Side-chain variants of a minibinder against a NodB homology domain

The target was a bacterial NodB homology domain-containing protein.

Target sequence: MLKVVQCWDDGVNDDIRLIEILRKHGAKASFNLNPATHGDLRQGGFSDRWDKQIDRLARSELSEVYEGFTIANHSMSHPWPTRIALDDWRSEVVDARKILQDWFQQAILGFVYPFGDCDLATADVVREAGHVYARTTKNVTPCLPVADPMMFHADCHFHNENFWDLYAKAKASEAEVFYFWGHSYEICTEAEWAAFDEKIARISADIEAEWVELPDLFVGNLIES

Starting binder sequence: DLMLTRAESEEYFEEEMEKLEAELTDLQENGGTSNEIDDVKFMMDYVWVAFELDMTWFKRNGL

Predicted structure:
Amino acid sequence: MLKVVQCWDDGVNDDIRLIEILRKHGAKASFNLNPATHGDLRQGGFSDRWDKQIDRLARSELSEVYEGFTIANHSMSHPWPTRIALDDWRSEVVDARKILQDWFQQAILGFVYPFGDCDLATADVVREAGHVYARTTKNVTPCLPVADPMMFHADCHFHNENFWDLYAKAKASEAEVFYFWGHSYEICTEAEWAAFDEKIARISADIEAEWVELPDLFVGNLIES
Amino acid sequence: DLMLTRAESEEYFEEEMEKLEAELTDLQENGGTSNEIDDVKFMMDYVWVAFELDMTWFKRNGL
């Protein structure tokens, strides 16, 4: 049985539509949030790259939007982790975890490095703060058990043109996991939204696969403190 | 909160895009897998969007 996990960064307005699709097909996901970016009103900017407005959700929207989903820590303000002082990075990680636990009334067990920017020192801070895994942007073919939970590499970005070949490879291997990630603002046209719907539906219909929450890959294997 | 200044944001964008463009060229010329190439392209898109949002925020706040 292939365990399929997914996560989505930045807490943006298109997460609402993405979540409607995920709920429709009974899919599980983690959402990686930056508490400092969620103010009293939606705020963001126009992206020329995606030809659309990209807005961080307002603070008051978060509980209802993400109801039933896992939340993970994406740092306080989304800095470049290795380009700021390590003590500032520690504050970014620790304060965000505390705020997210208060906002969502759930244990925050996952982390995602902003920009995928990390090194041994910044990773040690994330581990010491209490996270059981931290995702990078380096895509490999992961397998369970994860060799370094603080450097957890996904299989691919959800738009990877070889997505289904990588999915089939993971199913045929002893990896036991398939992990994809992205940003909901990367889905732009109605055709792309329809293709995403079909992708989630196809995984949900696969009797050789199951949706799993990202923390559940690690909680049964937690090391005694 | 430690927000980047406008100058730092511009500098980090230029540095990161230069590194990613060089990495992409190397992969394309030296037998990089399609997965490796896609990963670099998605990272370039991510850096570009983050820069666009920073520049819009600075403009909105008169910075």

All structures were predicted, and each effect was derived by comparing computed interfaces rather than by measurement.

The first design introduced L53H into the starting binder, which served as parent until outranked. Leu53, in the binder's second helix, packed against target Gly45 and Ile54. Following this mutation, the binder was predicted to bind less tightly, and the parent was kept. The complex could not be modelled with confidence, so the histidine's contacts were unknown. A polar ring was plausibly a poor substitute for leucine against this nonpolar patch.

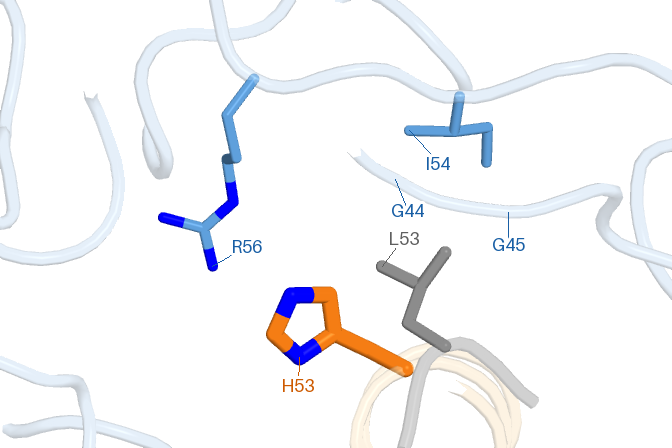
L53H, with the old side chain in gray, the new one in orange, and target Gly44, Gly45, Ile54 and Arg56 in blue. Each close-up shows one of several predicted models, with close polar atoms joined by dashes; the description keeps to bonds found in a majority of the models.

F42L altered a second-helix phenylalanine that rested against target His157 and His159. The prediction marked it as probably a neutral change, and it was not carried forward. Leu42 still touched His157 but no longer His159, and binder Ser34 lost its hydrogen bond to target Asn162. A smaller hydrophobic side chain apparently supplied enough of the packing.

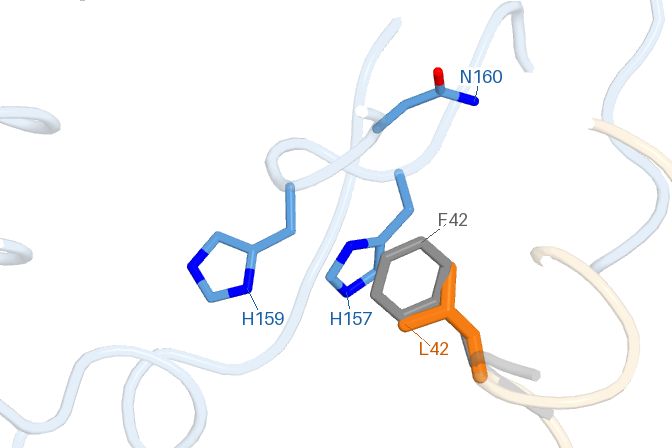
F42L beside target His157, His159 and Asn160.

Near the start of the same helix, S34Y replaced the serine that hydrogen-bonded to target Asn162. When the variant was assessed, the computed verdict was detrimental, and serine stayed. No reliable binding arrangement emerged. One possible reason was that the much larger tyrosine could not be accommodated beside the target loop bearing Asn162.

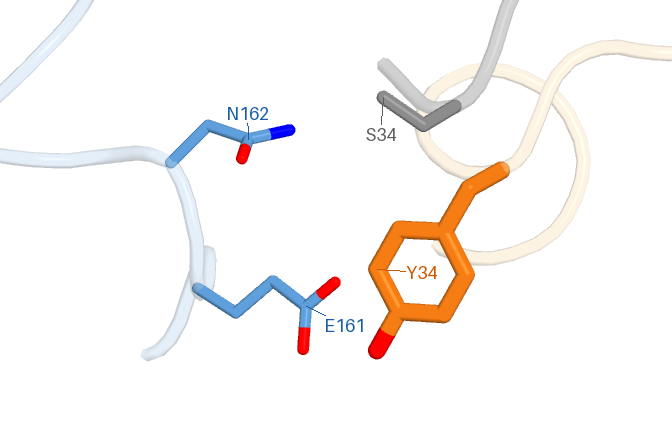
S34Y with target Glu161 and Asn162.

D39E lengthened a second-helix aspartate that both packed against target Asn139 and hydrogen-bonded to it. With this mutation, the binder was expected to bind about as tightly as the parent, which was retained. Glu39 preserved those contacts, packed against target Cys156, and formed hydrogen bonds to target Asn160 and the His157 backbone. The added contacts brought no evident advantage, perhaps because ordering a more flexible side chain offset their value.

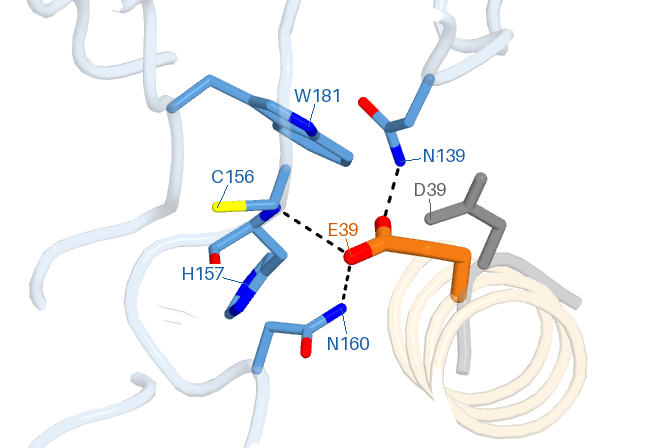
D39E among target Asn139, Cys156, His157, Asn160 and Trp181.

Y12W and M43W were introduced together. Tyr12, in the binder's first helix, lay against target Trp80 and Arg83, while Met43, in the second, lay against target Phe115. The prediction marked the design as probably a far worse binder, and both mutations were dropped. Its placement on the target was too uncertain to assign contacts. Crowding by a bulky indole ring was a reasonable explanation, but the loss could not be attributed to either mutation alone.

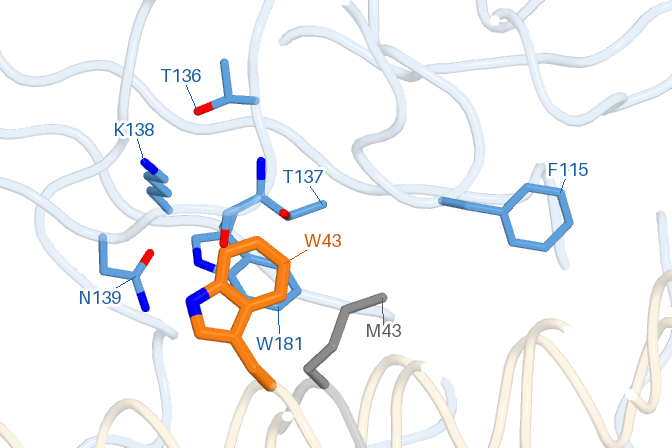
M43W near target Phe115, Thr137, Asn139 and Trp181.

Another design paired F42T with W48D in the second helix, where Phe42 contacted target His157 and His159, and Trp48 lay against target Arg49. The computed verdict on this variant was detrimental, and the parent stood. No dependable model of the complex was obtained. Exchanging both aromatic rings for short polar groups probably removed useful packing, and any attraction between the new aspartate and Arg49 seemed insufficient to compensate. The individual effects were not separable.

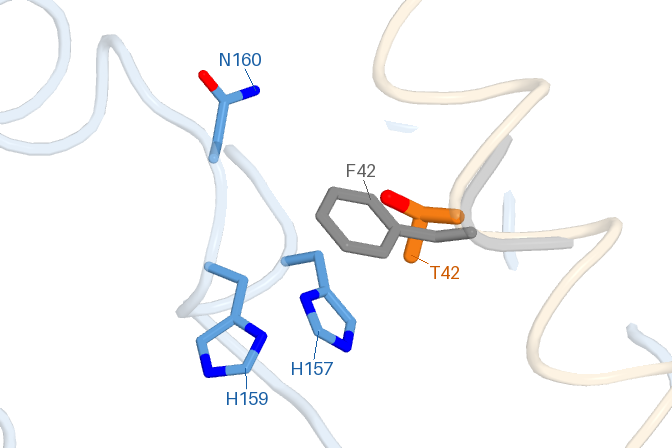
F42T alongside target His157, His159 and Asn160.

E52S shortened a second-helix glutamate that packed against target Ser47 and hydrogen-bonded to that residue and to the backbone of Asp48 and Arg49, although it also approached the negative charge of Asp48. Following the mutation, the binder was predicted to bind less tightly, so glutamate was kept. The serine's contacts could not be established. It was probably too short to reproduce the hydrogen bonds, whose value appeared to outweigh the nearby repulsion.

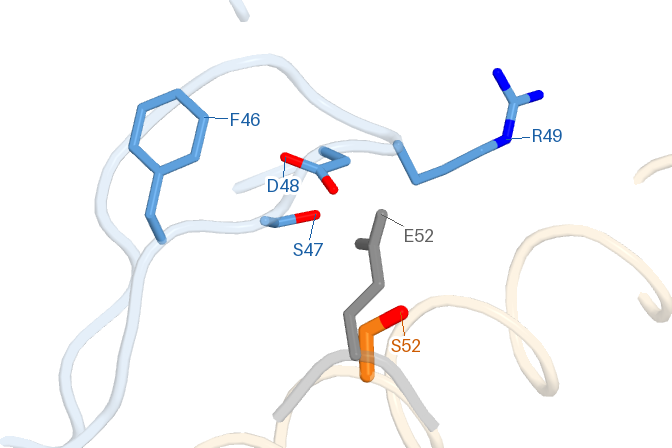
E52S with target Phe46, Ser47, Asp48 and Arg49.

One helical turn further along, T56A trimmed a threonine that packed against target Gly45. The prediction marked this design as probably a far better binder, and it became the parent. Ala56 only grazed target Gly44 and Gly45, while binder Tyr46 gained a hydrogen bond to target His74. The alanine's own contacts did not explain so large an effect. Removing a branched, polar side chain may have let the helix settle more favorably against the glycines, and alanine's high helical propensity may also have helped.

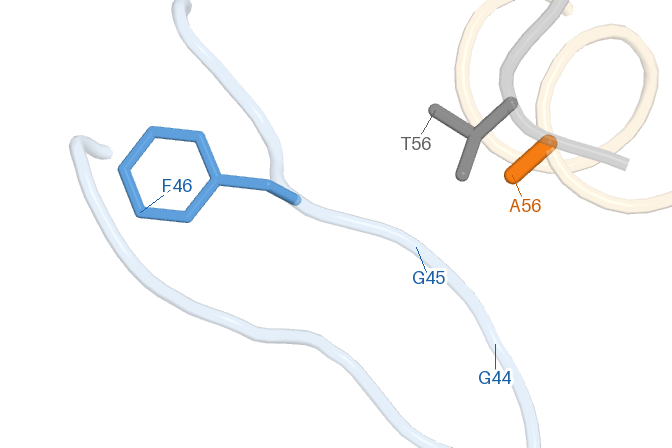
T56A next to target Gly44, Gly45 and Phe46.

On this new parent, A50H enlarged a second-helix alanine that touched target Phe115. The variant received a computed verdict of beneficial, and the mutation was carried forward. His50 packed against target His78 as well as Phe115 and hydrogen-bonded to Asp10, suggesting that the imidazole filled available space while offering the carboxylate a partner. Nearby, binder Tyr46 exchanged its hydrogen bond to target His74 for one to the Phe115 backbone and gained packing against target Trp181. Binder Met43 lost contact with Phe115.

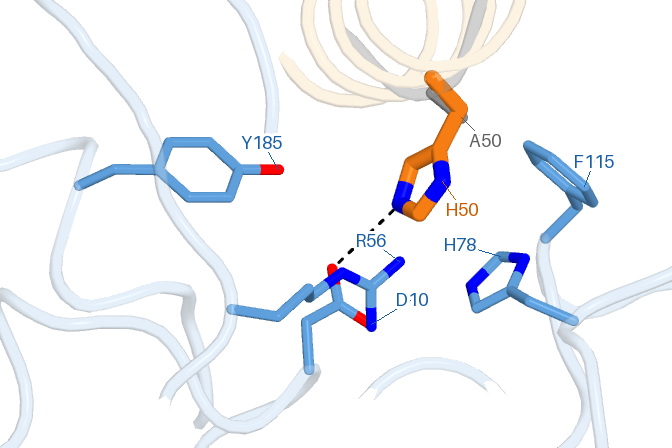
A50H amid target Asp10, Arg56, His78, Phe115 and Tyr185.

N35L removed an amide, early in the second helix, that hydrogen-bonded to target Asn162 in the parent. After this mutation, the binder was predicted to bind about as tightly as before, and asparagine was retained. Leu35 made only glancing contact with target Asn160, Asn162 and Leu166, while binder Met43 returned to target Phe115. The lost hydrogen bond seemed either to contribute little or to be balanced by that packing.

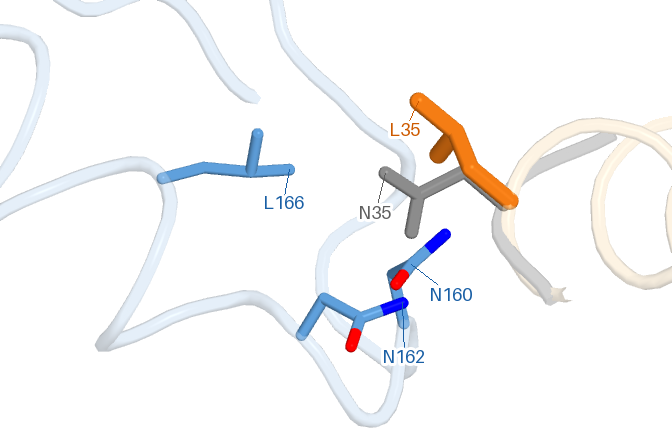
N35L near target Asn160, Asn162 and Leu166.

At the neighboring binder position, S34A deleted the hydroxyl of the serine that also hydrogen-bonded to target Asn162. The prediction classed this as probably neutral, and the parent was unchanged. Ala34 scarcely reached Asn162. Since the hydrogen bond appeared dispensable, the earlier penalty for tyrosine was more readily explained by its bulk.

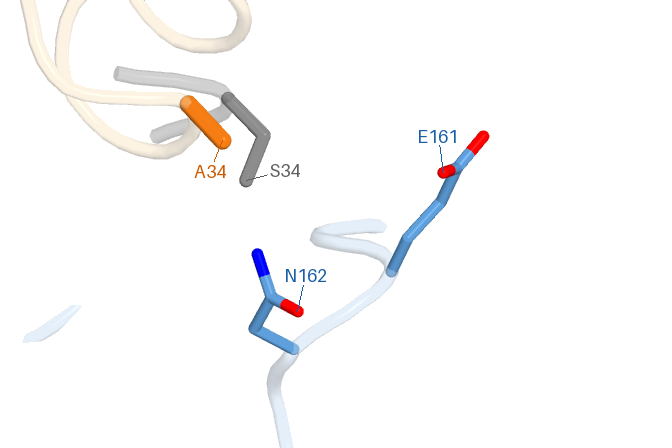
S34A beside target Glu161 and Asn162.

In the first helix, E16D shortened a glutamate that packed against target Trp80 and formed a salt bridge with Arg83. The computed verdict was inconsequential, and the mutation was not adopted. Asp16 maintained both interactions, which probably accounted for the tolerance. Elsewhere, binder Tyr12 lost contact with Trp80, binder Glu15 lost its salt bridge to Arg83, and binder Met43 shifted from target Thr137 to Phe115, with no clear net effect.

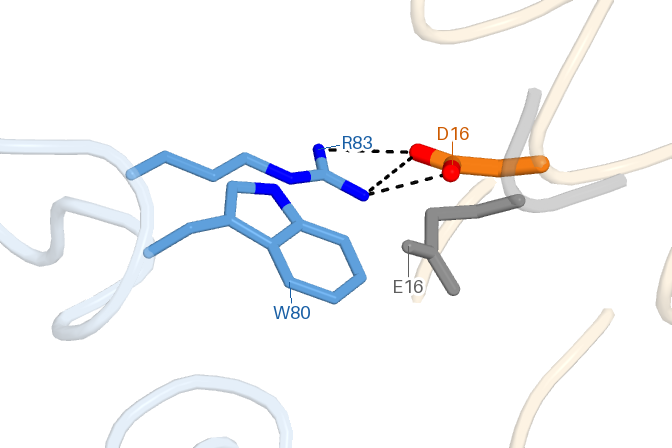
E16D with target Trp80 and Arg83.

D38Q replaced a second-helix aspartate that sat close to the similarly charged target Glu161. Following this mutation, the binder was predicted to bind more tightly, and the design became the parent. Gln38 packed against target Asn160 and Glu161 and hydrogen-bonded to Asn160 and the Glu161 backbone. Binder Ser34 also gained a hydrogen bond to Glu161. The longer, neutral amide probably relieved the repulsion while reaching polar partners on this loop.

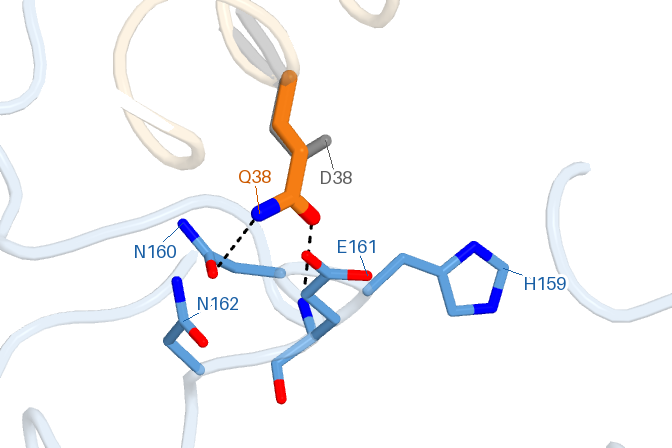
D38Q alongside target His159, Asn160, Glu161 and Asn162.

In the binder's N-terminal loop, M3P replaced a methionine that lay against target Asp88. The prediction marked it as probably a neutral change, and methionine stayed. Pro3 packed against target Pro79 instead, so one modest contact may simply have substituted for another.

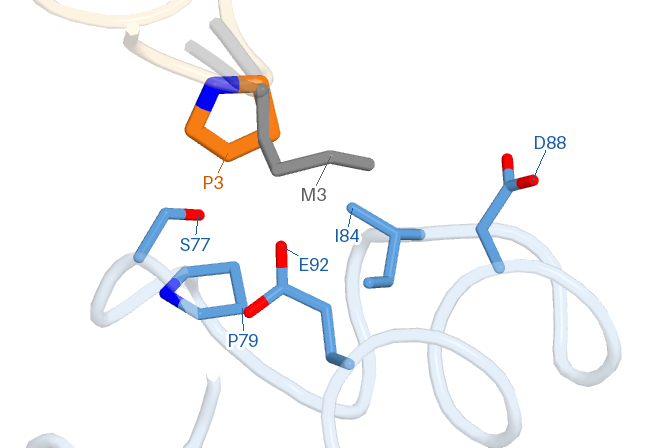
M3P among target Ser77, Pro79, Ile84, Asp88 and Glu92.

M43H changed the second-helix methionine that, in this parent, rested on target Thr137. On assessment, its predicted effect was inconsequential, and it was not retained. His43 hydrogen-bonded to the backbone of target Phe115, while binder Tyr46 lost its own bond to that backbone, along with its hydrogen bond and packing with target His78. Binder His50 gained a hydrogen bond to His78, and binder Val49 gained contact with target Ile54. These gains and losses appeared roughly to cancel.

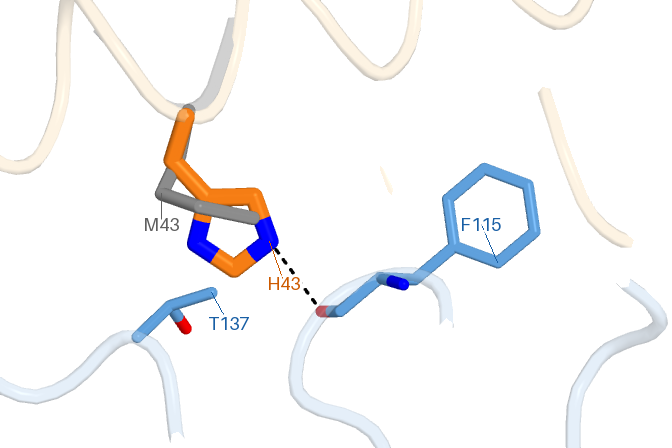
M43H near target Phe115 and Thr137.

W48I removed the second-helix indole that lay against target Arg49. With this mutation, the binder was expected to bind about as tightly as the parent, and tryptophan was kept. Ile48 only brushed Arg49, suggesting that extensive packing there was unnecessary. The earlier F42T and W48D penalty might therefore have reflected the polar replacements or the simultaneous loss of both rings.

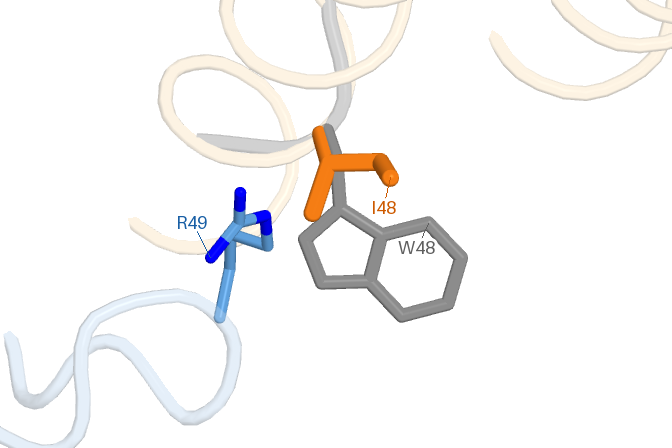
W48I next to target Arg49.

L4F was combined with Y12I. Leu4, in the binder's N-terminal loop, made marginal contact with target Trp80, and Tyr12, in the first helix, packed against Trp80 and Arg83. The prediction marked this design as probably a better binder, and both mutations were carried forward. Phe4 packed against target Arg83 and Ile84, while Ile12 kept the tyrosine's partners. Binder Met3 also gained contact with Ile84, and binder Met43 with target Phe115. Broader hydrophobic coverage of this patch was a likely reason, although neither mutation was tested alone.

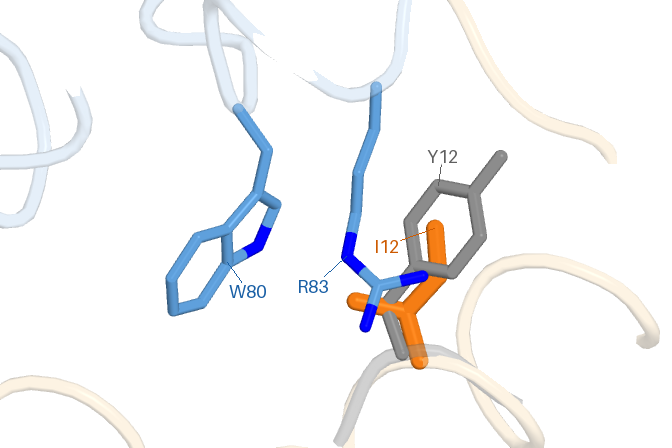
Y12I beside target Trp80 and Arg83.

R60K altered an arginine, late in the second helix, that packed against target Gln43 and hydrogen-bonded to the Gly44 backbone. The computed verdict on the variant was inconsequential, and arginine remained. Lys60 lacked the hydrogen bond and touched Gln43 only lightly, which suggested that these peripheral contacts contributed little.

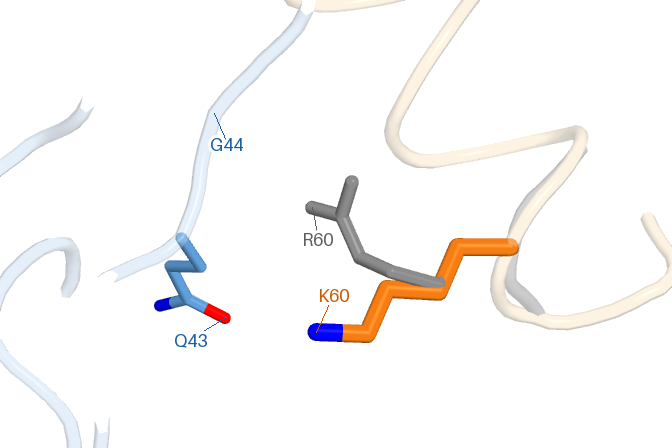
R60K with target Gln43 and Gly44.

The best design overall carried L4F, Y12I, D38Q, A50H and T56A. It ranked far above the starting binder in predicted binding, and its interface was modelled with confidence.

Final binder sequence: DLMFTRAESEEIFEEEMEKLEAELTDLQENGGTSNEIQDVKFMMDYVWVHFELDMAWFKRNGL

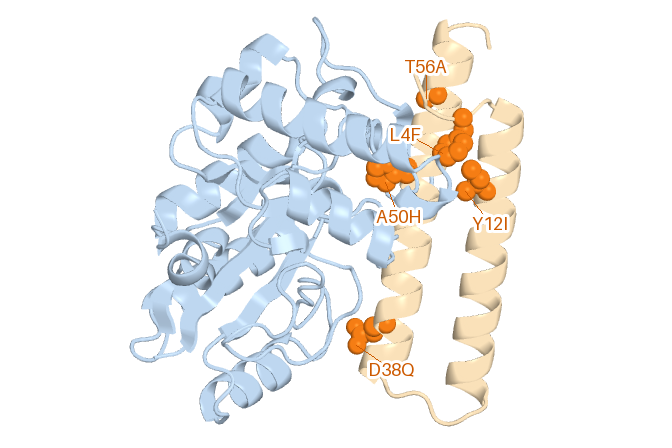
The whole final complex, with the target in pale blue, the binder in pale orange, and side chains that differ from the start as orange spheres.

Taken together, the predictions favored a binder whose second helix carried most of the interface. At its center, Tyr46 and His50 combined ring packing against target His78 and Phe115 with hydrogen bonding, including that of His50 to target Asp10, although Tyr46 itself was never varied. The largest single gain came from a small alanine at binder position 56, opposite target Gly44 and Gly45. Nearby, nonpolar leucine was preferred to histidine at position 53, and a long, hydrogen-bonding glutamate to serine at position 52. Toward the other end of the helix, position 38 was better served by a neutral amide than by an acid facing target Glu161.

Around target Trp80, Arg83 and Ile84, the predictions favored hydrophobic Phe4 and Ile12 as a pair in the binder, and accepted either acidic residue at position 16. They disfavored a bulky tyrosine at binder position 34, tryptophans at both 12 and 43, and short polar residues at both 42 and 48, although each of the latter positions tolerated an aliphatic replacement. Additional hydrogen bonds did not reliably improve predicted binding, and the favored side chains appeared instead to be those whose size and charge matched the neighboring target surface.